Q: What does this target offer a binder?

A: A tryptophan, the only one at this site, lies on a helical surface among greasy leucines and methionines, with acidic residues close by. It belongs to a Metanogen output domain-containing protein from Lachnospiraceae, and the sequence used here may be just one domain of it. The binder is a 67-residue minibinder.

Target sequence: MDEMGNWLEDLLGEISSNENQEICQGLLKKCGGHCAERNALPGMEGLKEELAGVERMEEIARIISRHTGAECVPEEDGFLLTYNRGKGCDCSIVRAGYVHSPVFCNCTLGFHQKIWSTIFERPVRVELVETFLRGGNCCSQKVFIK

Starting binder sequence: MTKQERSKAEAMKKAKSPSLKHLVDAIFTLRVRAAKRLKESGTKEEIALQKMLADDIWTELIRLLAQ

Q: How does the starting binder sit there?

A: The tryptophan is the target's Trp7. Two binder helices cover the site. On helix 2, the binder's Ala34 and Arg33 touch Trp7, Leu30 meets the target's Asp10 and Leu11, and Ser19 hydrogen-bonds to Asn18 and Asn20. On helix 3, the binder's Leu53 reaches the target's Leu8, while Asp56 forms a salt bridge with Arg38. Helix 1 has no steady target contact.

Q: How should the effects below be read?

A: The structures and every stated effect on binding come from a prediction model, not from a laboratory test. Mutations are always in the binder, and each design is compared with the parent, the best design so far.

## p.Gln50Met

Q: Position 50 is on helix 3, facing the target. What happens when its polar glutamine becomes methionine?

A: The mutation p.Gln50Met is predicted to boost binding by a large margin, and this design becomes the parent. Gln50 touches only the target's Met4; Met50 touches Met4, Ile93 and Tyr98. A plausible reason is that a flexible, hydrophobic side chain suits these neighbours better than an amide does in this pose. Elsewhere, the binder's Ala26 and Ile27 gain contact with the target's Leu11, while His22 loses its hydrogen bond to Glu14.

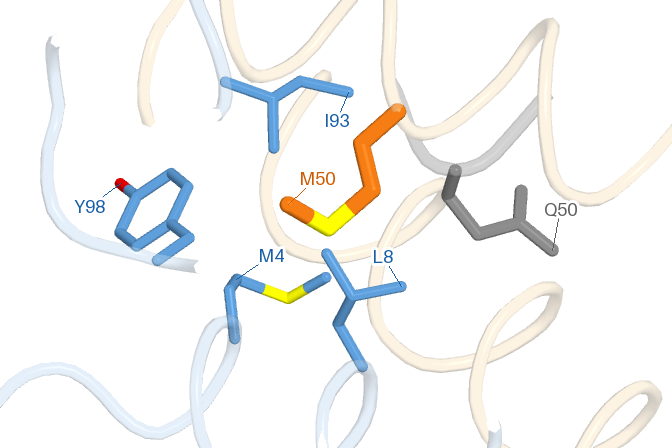
Close-up of p.Gln50Met, with the old side chain in gray, the new one in orange and the target's Met4, Leu8, Ile93 and Tyr98 in blue. Each close-up shows one of several predicted models, with close polar atoms joined by dashes; the text follows the consensus of the predictions, so the two can differ.

## p.Glu40Lys

Q: Glu40 lies near the end of helix 2. Does reversing its charge matter?

A: Computed binding stays about level with p.Glu40Lys, so the parent is kept. Neither Glu40 nor Lys40 has a steady target contact. The pose shifts: the binder's Ser19 and Leu20 gain contacts with the target's Glu19 and Asn20, while Ala26 and Ile27 lose Leu11. Those exchanges bring no clear net change.

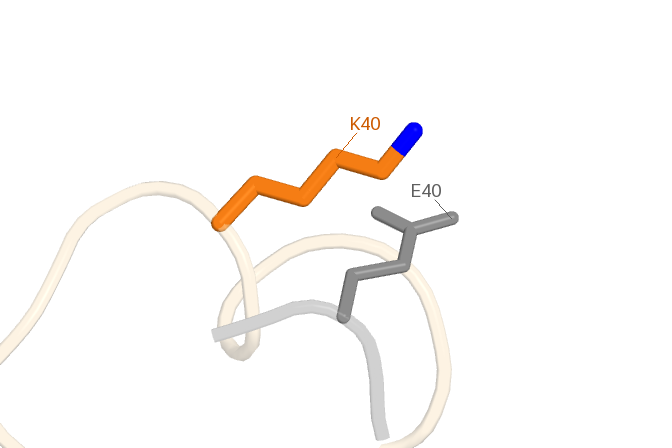
Close-up of p.Glu40Lys, with the old binder laid onto the new pose and no target residue close enough to be drawn.

## p.Ser41Asn

Q: Next door, Ser41 also lacks a steady target contact. What does asparagine do there?

A: With p.Ser41Asn, the design comes out ahead of the parent in the prediction, by a plain margin, and takes its place. The contacts don't explain why. Asn41 has no steady contact either, and the pose shift brings the same main exchanges as p.Glu40Lys: Ser19 and Leu20 gain at the target's Glu19 and Asn20, while Ala26 and Ile27 lose Leu11.

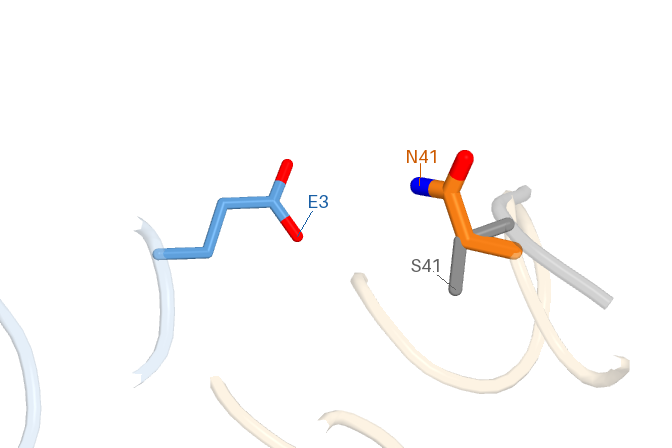
Close-up of p.Ser41Asn, with the old binder laid onto the new pose and the target's Glu3 drawn.

## p.Arg31Met

Q: Arg31 is on helix 2, without a steady partner on the target. What if methionine replaces its long, charged side chain?

A: Predicted affinity increases plainly with p.Arg31Met, and the design becomes the parent. Met31 itself only grazes the target's Trp7, perhaps a slightly better neighbour for a hydrophobic side chain than for a charged one. The larger changes are elsewhere: the binder's Leu38 gains the target's Glu3 and Met4, while Leu30 and Arg33 lose their contacts with Trp7.

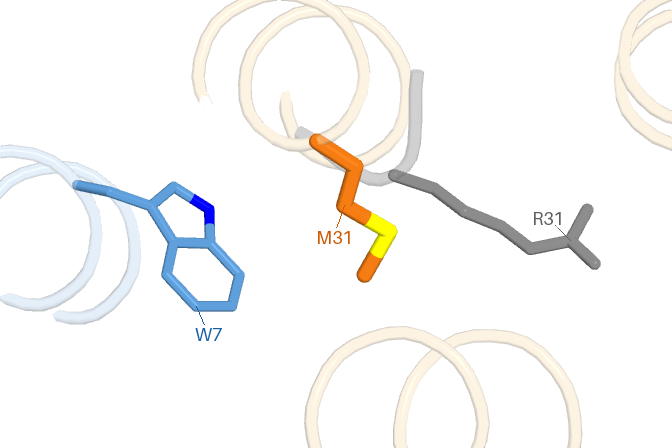
Close-up of p.Arg31Met, with the target's Trp7 drawn.

## p.Met50Gln

Q: With asparagine at 41 and methionine at 31 in place, does position 50 still need methionine?

A: The mutation p.Met50Gln leaves predicted affinity roughly unchanged, and the parent stays. Both side chains touch the target's Met4 and Trp7. The benefit of methionine at this position therefore seems to depend on the surrounding sequence and pose; in this parent, glutamine appears to serve about as well.

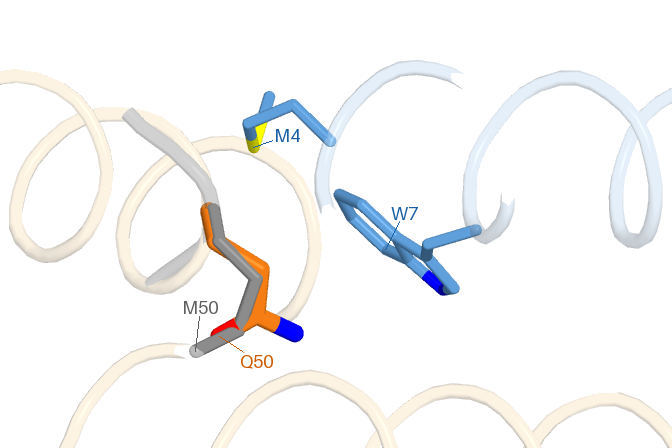
Close-up of p.Met50Gln, with the target's Met4 and Trp7 drawn.

## p.Ala54Ile

Q: Ala54 is a small helix 3 residue at the interface. Can a larger hydrophobic side chain do more?

A: The mutation p.Ala54Ile is expected to reduce affinity sharply, so the parent is kept. Both residues touch the target's Trp7, so contact with the ring is not what is lost. The added bulk may crowd this spot. The binder's Leu38 loses the target's Glu3 and Met4, and Ile57 loses Leu27. A new salt bridge from Arg37 to the target's Glu3 does not make up for it.

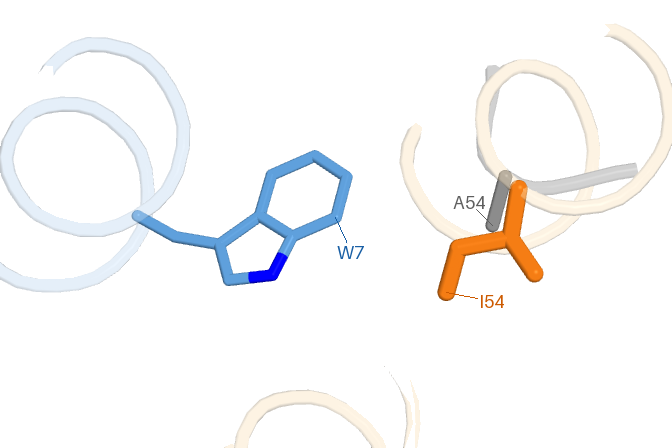
Close-up of p.Ala54Ile, with the target's Trp7 drawn.

## p.Asn41His

Q: Can histidine stand in for the asparagine at position 41?

A: It can, as far as the model sees: p.Asn41His gives no clear change in computed binding, and the parent remains. Either side chain makes only slight contact with the target's Glu3. Such a marginal contact fits a neutral result.

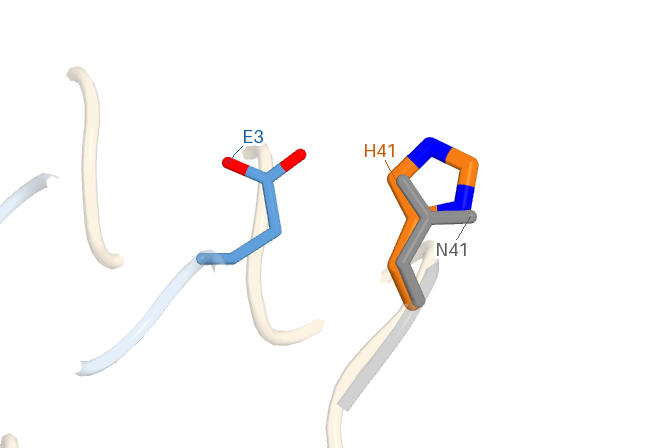
Close-up of p.Asn41His, with the target's Glu3 drawn.

## p.Leu64Tyr

Q: Leu64 sits towards the end of helix 3. Would an aromatic ring work in its place?

A: Computed binding goes down plainly with p.Leu64Tyr, and the parent stays. Leucine and tyrosine both touch the target's Ile23, but tyrosine is bulkier and carries a polar hydroxyl, which may fit less comfortably. Further away, the binder's Leu23 loses the target's Asn18, and Leu38 loses Glu3 and Met4, even as Leu30 and Arg33 gain Trp7.

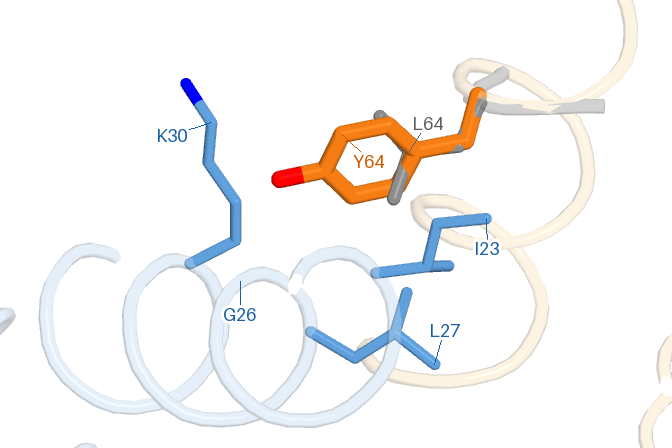
Close-up of p.Leu64Tyr, with the target's Ile23, Gly26, Leu27 and Lys30 drawn.

## p.Gln4Asn

Q: Gln4 is on helix 1, away from the target. Does shortening it by one carbon register?

A: Hardly: p.Gln4Asn comes out level with the parent in the prediction, and the parent is unchanged. Neither side chain has a steady target contact. The only listed difference is that the binder's Ile57 loses the target's Leu27, with no clear cost.

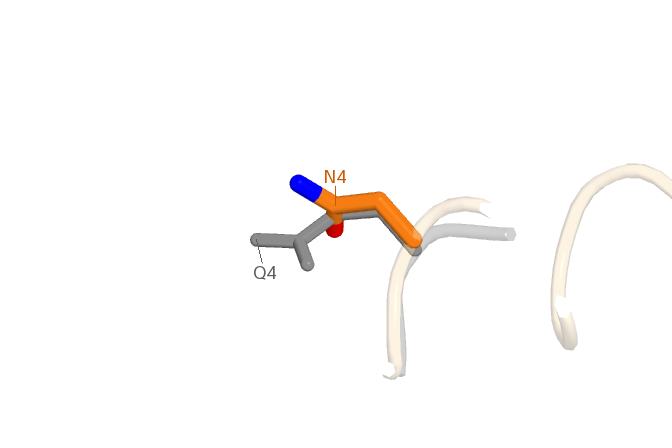
Close-up of p.Gln4Asn, with no target residue close enough to be drawn.

## p.Ser19His

Q: Ser19, on helix 2, sits beside the target's polar loop. Can histidine take over?

A: The mutation p.Ser19His is predicted to diminish binding greatly, and the parent is kept. His19 retains the backbone hydrogen bond to the target's Asn18 and a hydrogen bond to Glu19, but loses the one to Asn20. Its larger ring may be harder to accommodate; this design alone cannot separate size from the lost bond.

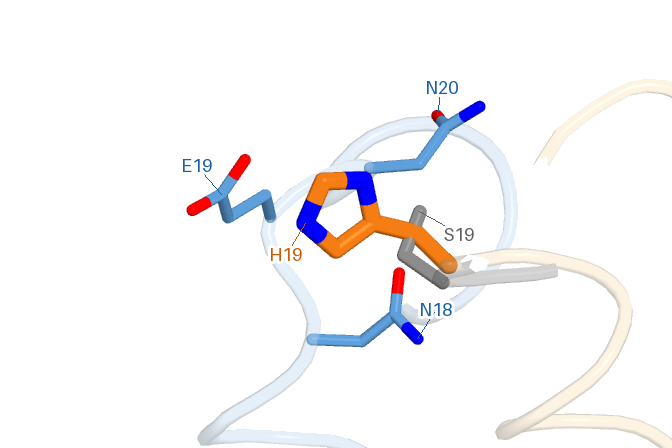
Close-up of p.Ser19His, with the target's Asn18, Glu19 and Asn20 drawn.

## p.Leu30Tyr

Q: Leu30 lies mid-helix 2, near Trp7. Does a larger, aromatic side chain help?

A: The design with p.Leu30Tyr comes out plainly behind in the prediction, so the parent holds. Leu30 touches the target's Asp10 and Leu11; Tyr30 touches Trp7, Leu8 and Leu11. More hydrophobic neighbours do not bring a gain here, perhaps because the bulkier ring disturbs the fit. The pose shifts, and the binder's Ala34 loses Trp7 while Arg37 loses Glu3.

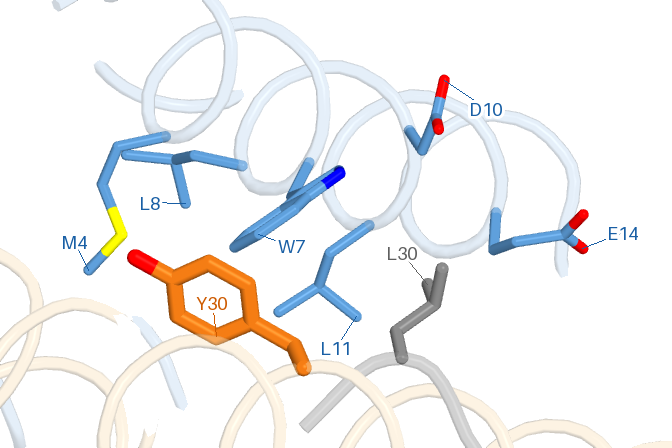
Close-up of p.Leu30Tyr, with the target's Met4, Trp7, Leu8, Asp10, Leu11 and Glu14 drawn.

## p.Leu38Ala

Q: What does Leu38, near the end of helix 2, contribute?

A: A great deal, by this model: predicted affinity decreases strongly with p.Leu38Ala, and the parent stays. Leu38 touches the target's Glu3 and Met4, whereas Ala38 has no steady target contact. The likely reason is that alanine is too small to replace leucine's hydrophobic contact. The pose also shifts, and the binder's His22 loses its hydrogen bond to Glu14.

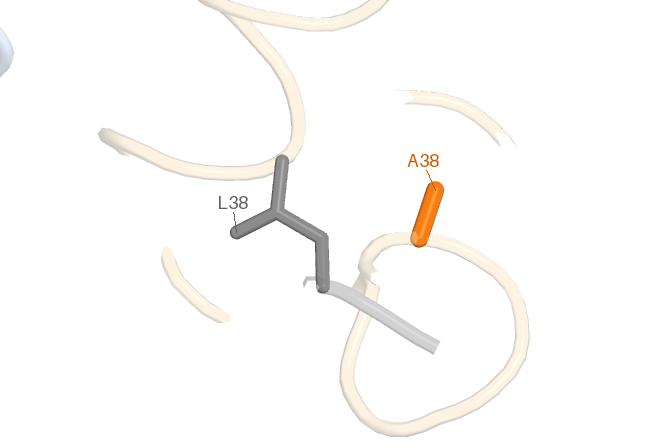
Close-up of p.Leu38Ala, with the old binder laid onto the new pose and no target residue close enough to be drawn.

## p.Asp56Ser

Q: Asp56 is an acidic residue on helix 3. Is a small polar side chain enough in its place?

A: The mutation p.Asp56Ser is expected to reduce affinity by a large margin, leaving the parent in place. Ser56 still touches the target's Cys31 and His34 and keeps the hydrogen bond to His34. What it lacks is the salt bridge with Arg38, since serine has no charge; that is the probable main loss. The binder's Met52 also loses Arg38, and Leu38 loses Glu3 and Met4.

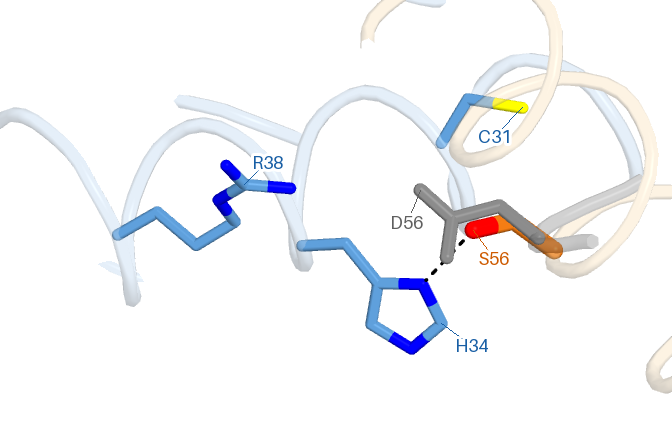
Close-up of p.Asp56Ser, with the target's Cys31, His34 and Arg38 drawn.

## p.Ala34Gln

Q: Ala34 faces the target from helix 2. Would a longer, polar side chain be tolerated?

A: Computed binding falls steeply with p.Ala34Gln, and the parent is retained. Alanine and glutamine both touch the target's Trp7. Glutamine's extra length and polarity probably suit this hydrophobic spot poorly. The binder's Leu38 loses the target's Glu3, and Glu46 loses its hydrogen bond to Tyr98.

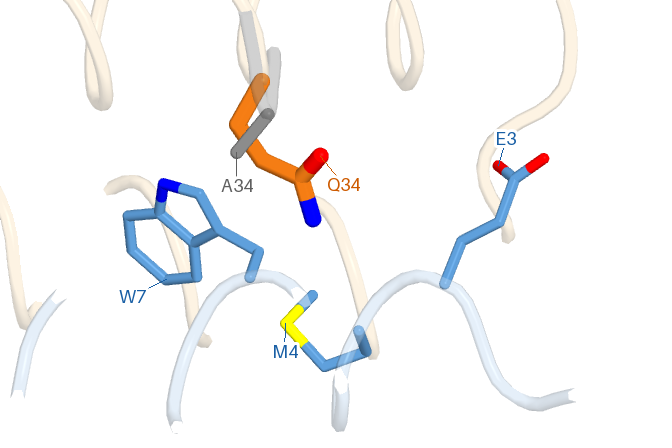
Close-up of p.Ala34Gln, with the target's Glu3, Met4 and Trp7 drawn.

## p.Ser19Ala

Q: What if position 19 loses its hydroxyl and stays small?

A: The mutation p.Ser19Ala makes no clear difference to predicted affinity, and the parent remains. Ala19 keeps the backbone hydrogen bond to the target's Asn18 and the contact with Glu19, but gives up the hydrogen bonds to Glu19 and Asn20. Those bonds therefore seem to add little, which makes size the likelier problem with histidine here.

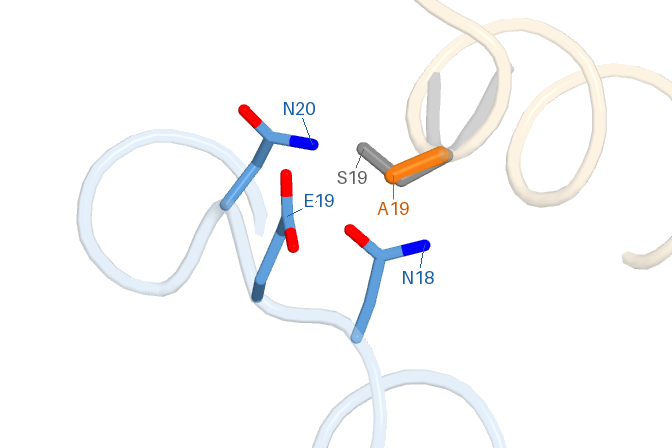
Close-up of p.Ser19Ala, with the target's Asn18, Glu19 and Asn20 drawn.

## p.Leu23Ser

Q: Leu23 is on helix 2, close to the target's polar loop. Could serine use that polarity?

A: The design with p.Leu23Ser falls far behind the parent in the prediction, and the parent stands. Leu23 touches the target's Asn18 and Cys24. Ser23 hydrogen-bonds to Asn18 and Asn20 but no longer reaches Cys24. The new polar bonds probably do not repay the lost hydrophobic contact. The binder's Ser19 also loses its backbone hydrogen bond to Asn18.

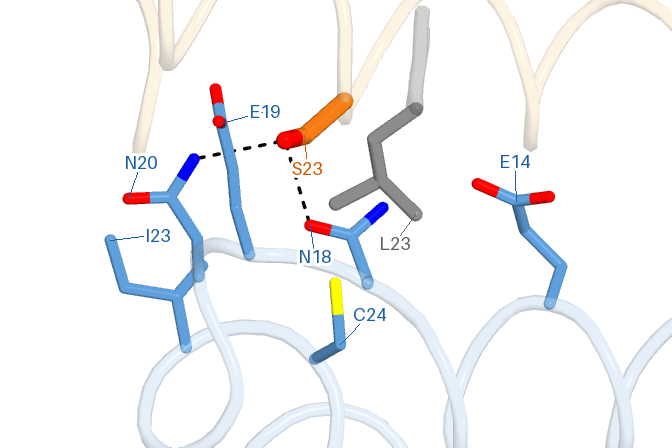
Close-up of p.Leu23Ser, with the target's Glu14, Asn18, Glu19, Asn20, Ile23 and Cys24 drawn.

## The final design

Q: Which design is the overall best?

A: It is the one carrying p.Gln50Met, p.Ser41Asn and p.Arg31Met together. Its predicted binding is far better than that of the starting design, and its modelled interface is confident.

Final binder sequence: MTKQERSKAEAMKKAKSPSLKHLVDAIFTLMVRAAKRLKENGTKEEIALMKMLADDIWTELIRLLAQ

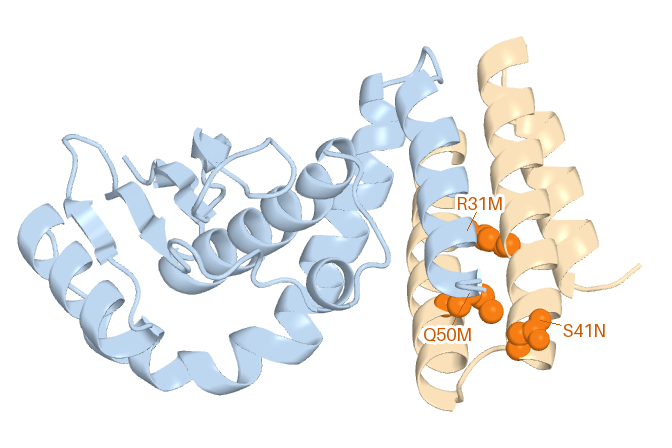
The whole final complex, with the target in pale blue, the binder in pale orange and the side chains that differ from the start as orange spheres.

## What this target wants

Q: Which positions carry the interface, and what does each need?

A: The predictions favor leucine at binder positions 23, 30, 38 and 64. Leu38, against the target's Glu3 and Met4, and Leu23, against Asn18 and Cys24, look especially important: trimming the first to alanine or making the second polar costs a great deal. Tyrosine is a poorer choice at 30 and 64. Beside Trp7, the predictions favor keeping Ala34 and Ala54 small. Asp56 should stay acidic, pairing with the target's Arg38, because serine keeps the neighbouring contacts and still falls far behind.

Q: Where is there freedom, and what is best avoided?

A: Position 19 accepts serine or alanine but not histidine, so small matters more than polar. At 41, asparagine improves on serine and histidine matches asparagine, for reasons the contacts leave open. Methionine is favored over arginine at 31, though its own contact is slight. At 50, methionine helps greatly in the starting background but matches glutamine later, so that lesson depends on context. The single changes tried at 4 and 40 make little difference. Above all, the predictions advise against adding bulk beside Trp7, or trading a buried-looking leucine for new hydrogen bonds: a longer list of contacts does not by itself mean better predicted binding.